Side-chain chemistry at a basic site on a DNA-binding methyltransferase

A protein surface rich in arginine, lysine and histidine poses a mixed chemical problem. Its charges invite acidic partners but are already well solvated by water, while its rings and aliphatic stems offer surface for packing. The site considered here belongs to a DNA-binding methylated-DNA--cysteine S-methyltransferase from Chytridiomycota incertae sedis, and the binder is a 93-residue minibinder. All structures and binding effects are computational predictions, and none has been measured.

Target sequence: MAEYEDFRRKVLAAIRQIPEGKVTTYGHVAKLVGKPKHSRHVGAILRTLTRAEEGDVPWQRVINHRGRVSLRDPRDSVRRQAEILQAEGVEIHQDEWLQWTVSLRRHGWFPEARDIRL

Starting binder sequence: RRRRRIREFYEDAMEDMKWLLDVMGGSNPEIAEIRDEFLQKLYDIVEEYAEENGDDDDDDDEDDLEEVLDDLEDKYDDLFFRFLDSILEELAQ

Modelled complex:
Amino acid sequence: MAEYEDFRRKVLAAIRQIPEGKVTTYGHVAKLVGKPKHSRHVGAILRTLTRAEEGDVPWQRVINHRGRVSLRDPRDSVRRQAEILQAEGVEIHQDEWLQWTVSLRRHGWFPEARDIRL
Amino acid sequence: RRRRRIREFYEDAMEDMKWLLDVMGGSNPEIAEIRDEFLQKLYDIVEEYAEENGDDDDDDDEDDLEEVLDDLEDKYDDLFFRFLDSILEELAQ
């Protein structure tokens, strides 16, 4: 439990630093906090945010490595995440499978661990 | 090559699910039953893909292999979060 709580705290701290108008990936967040093989656990953390954390943590700025808006948070639809990102100035497109996508080249945020504060 | 990549995916997913139990679950019989159910589901998904795609070990297009692995990742994502939900629901008792 102590290891998980430390991981959770660092994950949320990293996500809070994503600039408005930018996105990152579950995998990069996991890498930043020193657990590069645990990207799905970043998703699990975002799925279990408290109501207070939802207002504080920019969960919408985390998407999958293909640039797709993900359904990893049961409290929000894919549409809601896309709408919030659009309001932040992130361009949303549909791919050939009708999935909502964001250009990681244009909107990606991929700092090194030394460049953020955990 | 395909068979190895699919096996590596399975092993990584299995460790991922076991790590979740290590940090959240504990050893009560209900959690153990959830573990066994979902590990079996993981095996079934991966075995199906291994049967359909793993026999083609030769000079396949790299894009085809990546599409298979992408599809596996999508199915595992769904399974993983159902597994998490089941654990959380049991722990809330």

In the starting model, the binder's first helix lies against target Y4, H38 and H41. Its third helix crosses the target helix bearing R40, A44 and R47 and reaches loop residues R66 and R72. Each step alters the running best, which is initially this design.

The first step is D77Q, on the binder's third helix, where the aspartate forms salt bridges with target R40 and R72. Predicted binding with D77Q worsens. The variant has no reliable pose, so its contacts are unknown, but a neutral amide presumably compensates poorly for the lost charge pairing.

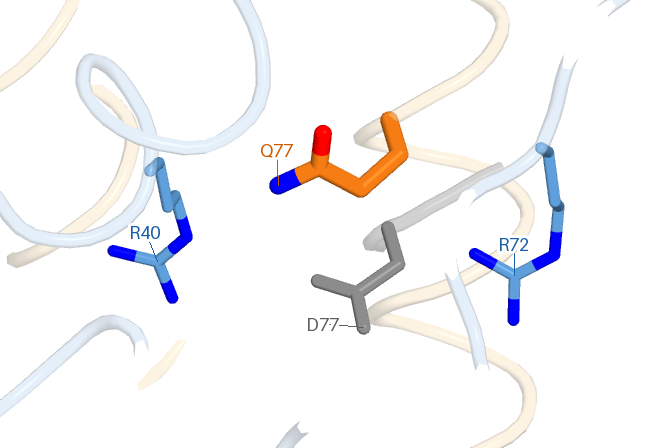
D77Q beside target R40 and R72, with the old side chain gray, the new one orange and target residues blue. Here and below, any dashes link polar atoms that lie close in one sampled model; a bond that most other predictions lack is treated as absent in the text.

D77S replaces the same arginine-bound aspartate with a small hydroxyl side chain. Benchmarked against the running best, the variant ranks lower for predicted binding. Its placement is again uncertain. Like glutamine, serine probably gives up the salt bridges without supplying enough in return.

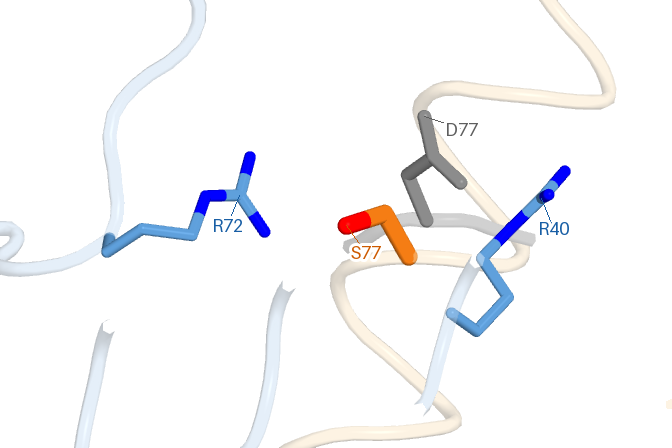
D77S with target R40 and R72.

One turn along, F80Q changes a binder phenylalanine that rests against target R40 and H41. Compared with the running best, it produces looser predicted binding. No dependable pose emerges, and a flexible polar chain seems a poor substitute for a flat, nonpolar ring here.

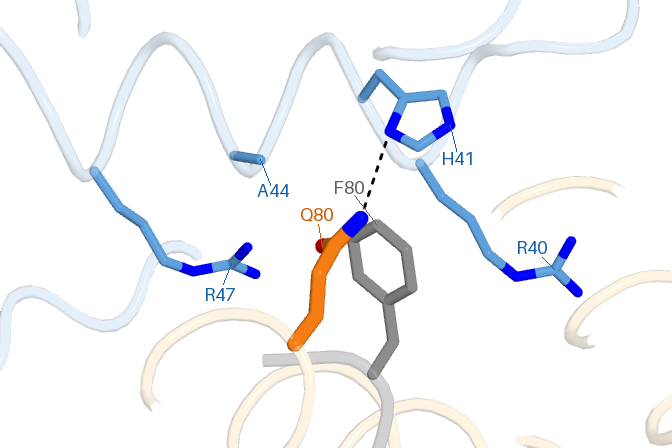
F80Q with target R40, H41, A44 and R47.

The next step, D16Y/F80V, alters that phenylalanine together with D16, a first-helix residue that touches and hydrogen bonds to target H41. Predicted binding worsens sharply, and the complex cannot be modelled with confidence. Added bulk on one side of H41 and a lost ring on the other could each be responsible.

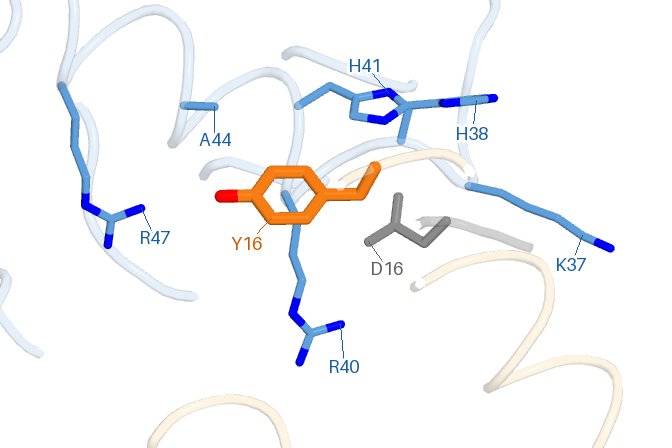
D16Y with target K37, H38, R40, H41, A44 and R47.

F81L concerns the binder ring that lies over target G43 and A44 and meets R47 and R72. Against the running best, this variant ranks lower for predicted binding and lacks a trustworthy pose. Leucine remains hydrophobic, which suggests that the breadth or aromatic character of phenylalanine matters over these small residues.

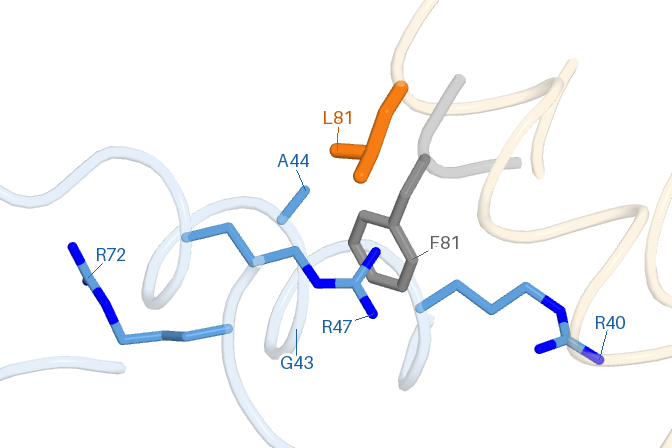
F81L with target R40, G43, A44, R47 and R72.

Near the end of the third helix, L91A shortens a leucine that has no persistent contact with the target. The change produces tighter predicted binding and is carried forward. The alanine makes no steady contact either, although binder L88 now packs against target T48. Any benefit is probably indirect, perhaps through the way the helix settles.

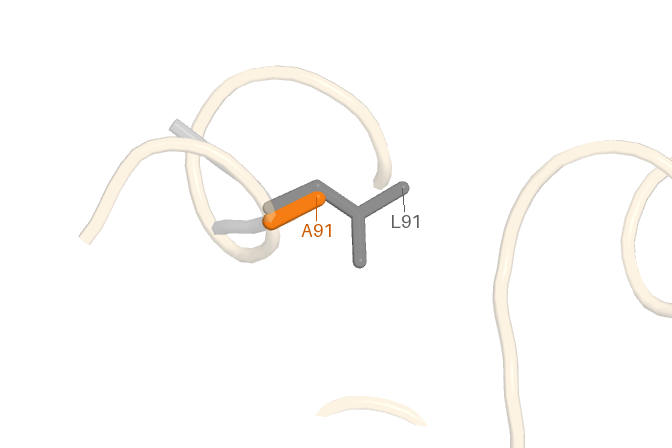
L91A, with the old binder laid onto the new pose and no target residue near enough to draw.

Y76L/L84W then changes two third-helix residues of the new running best, in which Y76 leans on target R40 and L84 on A44 and R47. Predicted binding improves, and both changes are retained. The pose shifts, leaving L76 only grazing R40, while W84 packs against target Y4, A44 and T48 and hydrogen bonds to Y4. Binder D16 gains a salt bridge to R40 and packing against R40 and H41. The salt bridges from binder D12, D74 and D85 to target K37, R66 and R47, respectively, disappear. A large indole spanning two target helices is a plausible source of the gain, but neither change is tested alone.

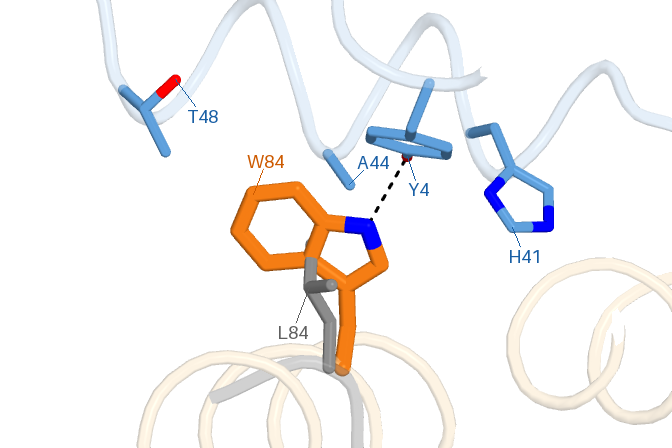
L84W with target Y4, H41, A44 and T48, the old binder laid onto the new pose.

On the first helix, F9I replaces a phenylalanine that only brushes target R40. Benchmarked against the running best, the variant ranks far lower for predicted binding. Isoleucine has no steady target contact, binder D70 loses a salt bridge to target R68, and binder D85 regains one to R47. These differences hardly explain so large a loss; the ring may instead support the binder's own fold.

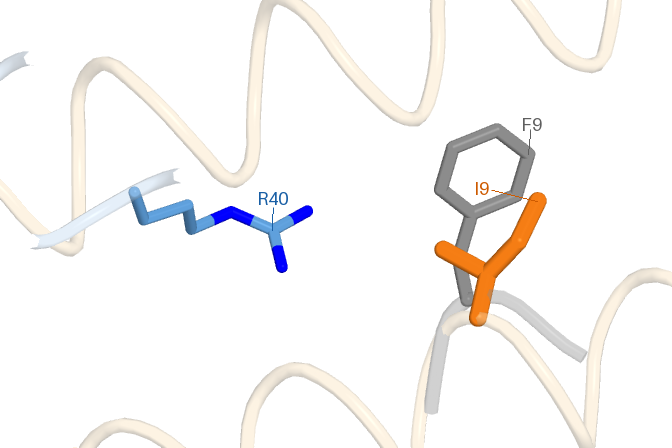
F9I with target R40.

A13Q/W19Y stays on this helix, where A13 makes marginal contact with target R40 and W19 nestles among target Y4, F7, K35, H38 and H41. The pair produces much looser predicted binding, with no reliable pose. Tyrosine may fill the pocket incompletely, or glutamine may crowd R40, and this step cannot separate the two.

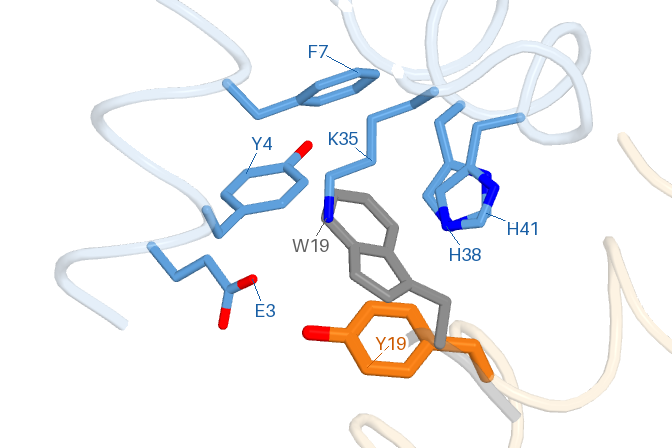
W19Y with target E3, Y4, F7, K35, H38 and H41.

D63E lengthens an acidic third-helix residue that has no stable partner on the target. Predicted binding holds at about the same level, and the running best is unchanged. Glutamate finds no lasting contact either, as might be expected of a conservative change at the edge of the site.

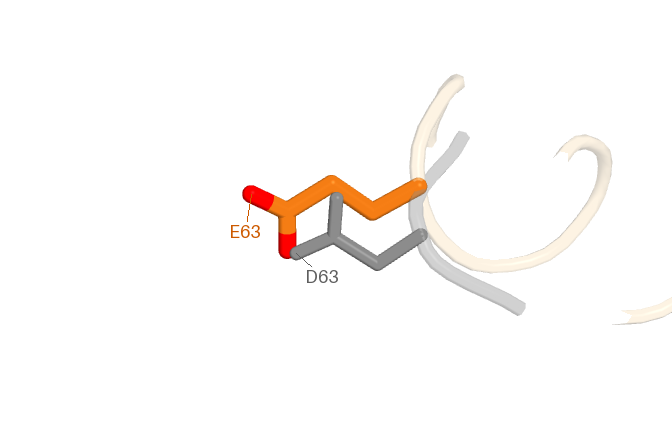
D63E, with no target residue near enough to draw.

F80E puts an acid in place of the binder ring that packs on target R40 and H41. Relative to the running best, it ranks far lower for predicted binding, and its pose is unresolved. Although a carboxylate could pair with arginine, the position appears to need nonpolar packing, and partly burying a charge would be costly.

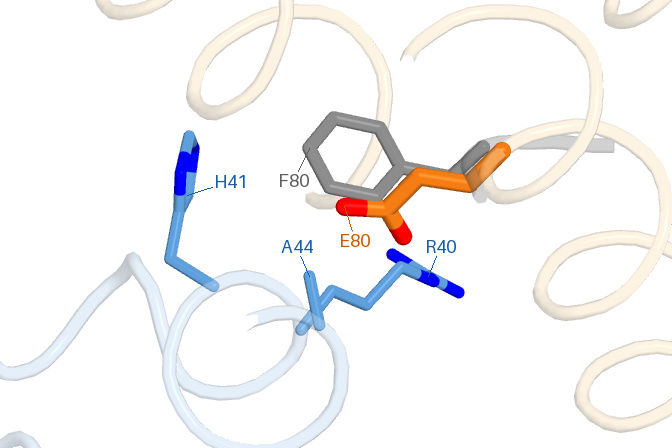
F80E with target R40, H41 and A44, the variant laid onto the earlier design's pose.

D16N/D77Y removes two binder acids that each pack against target R40 and form a salt bridge with it. D16 also touches H41 and shares a backbone hydrogen bond with it. The pair produces roughly equivalent predicted binding and is not adopted. N16 keeps the packing and the bond to H41, adds contact with H38, and hydrogen bonds to the backbone of target K37 and R40. Y77 packs on target G43 and R72 and hydrogen bonds to the G43 backbone. Binder D78 gains a salt bridge to R47, and F81 exchanges contact with G43 for T48. These new interactions may offset the lost charges, so neither acid seems indispensable in this setting.

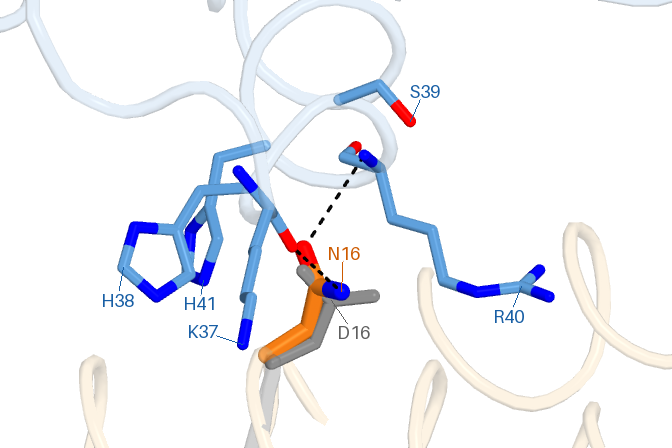
D16N with target K37, H38, S39, R40 and H41.

F80Y adds only a hydroxyl to the binder ring lying against target R40 and H41. Predicted binding worsens greatly, and no convincing pose is found. Together with the other replacements at this position, the result suggests a close-fitting, nonpolar space in which aromaticity alone is insufficient.

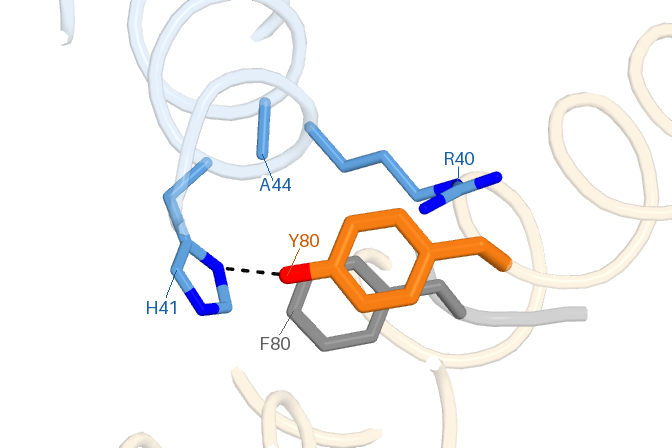
F80Y with target R40, H41 and A44.

E66P places proline in the third helix, at a glutamate that forms a salt bridge with target R66. Benchmarked against the running best, the variant ranks about equally for predicted binding and is not kept. Proline scarcely reaches R66, while binder D85 recovers its salt bridge to R47. The lost pairing may be worth little or be compensated, and proline may be tolerated because it falls early in the helix.

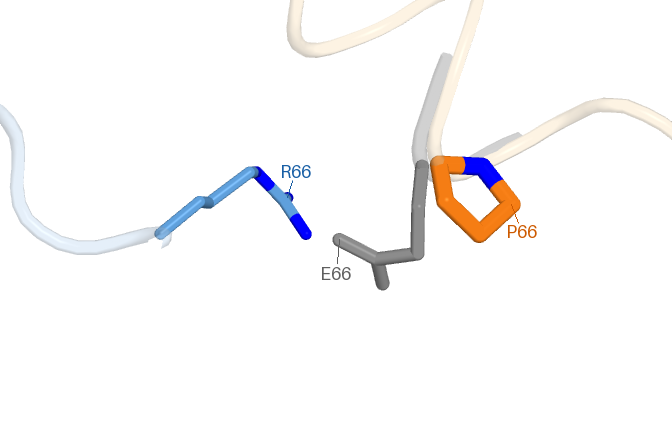
E66P with target R66.

W19Q changes, on its own, the binder tryptophan enclosed by target Y4, F7, K35, H38 and H41. Compared with the running best, it produces far looser predicted binding. The model cannot place the variant confidently. Glutamine can donate a hydrogen bond as indole does, but it lacks the broad ring surface that this largely aromatic pocket probably requires.

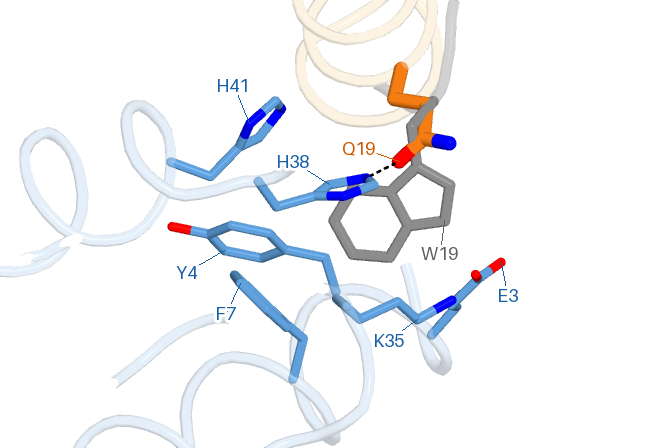
W19Q with target E3, Y4, F7, K35, H38 and H41.

D70S alters a third-helix aspartate that packs against target R66 and R68 and forms salt bridges with them. Predicted binding improves, and the variant becomes the running best. Serine still touches R66 and hydrogen bonds to R68, while binder D77 regains its salt bridge to R72. With binder E66, E67 and E73 also serving these loop arginines, a neutral residue may relieve crowding of negative charge while preserving a polar contact.

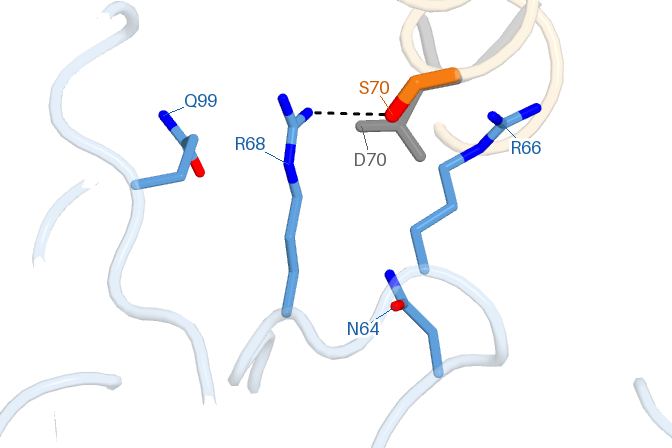
D70S with target N64, R66, R68 and Q99.

The best design overall therefore carries D70S/Y76L/L84W/L91A. Its predicted binding is far better than that of the starting design, and its interface is modelled with confidence.

Final binder sequence: RRRRRIREFYEDAMEDMKWLLDVMGGSNPEIAEIRDEFLQKLYDIVEEYAEENGDDDDDDDEDDLEEVLSDLEDKLDDLFFRFWDSILEEAAQ

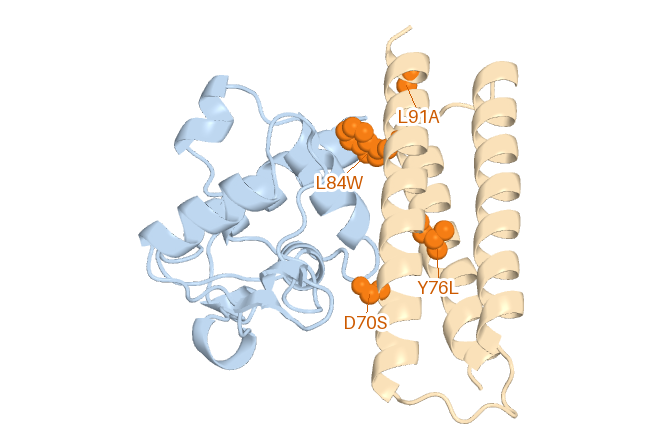
The whole final complex, with the target pale blue, the binder pale orange and side chains that differ from the start shown as orange spheres.

The predictions favor an aromatic center bordered by acidic and polar residues. On the binder, they favor tryptophan at position 19 for the pocket around target Y4, F7, H38 and H41, phenylalanine at 80 against R40 and H41, and phenylalanine at 81 over G43 and A44. Tryptophan at 84, reaching target Y4 and T48, is favored in combination with leucine at 76. Phenylalanine at 9 and alanine at 91 are also preferred despite little or no direct contact.

At the border, the models favor keeping binder D16 and D77 against target R40 and R72, although asparagine and tyrosine introduced together do about as well. Near target R66 and R68, serine is preferred to aspartate at 70, while 63 and 66 tolerate the changes tried. The predictions argue against shrinking the central rings, adding polarity at 80, or neutralizing 77 without replacing its contacts, and they give no reason to answer every positive charge on this target with an acid.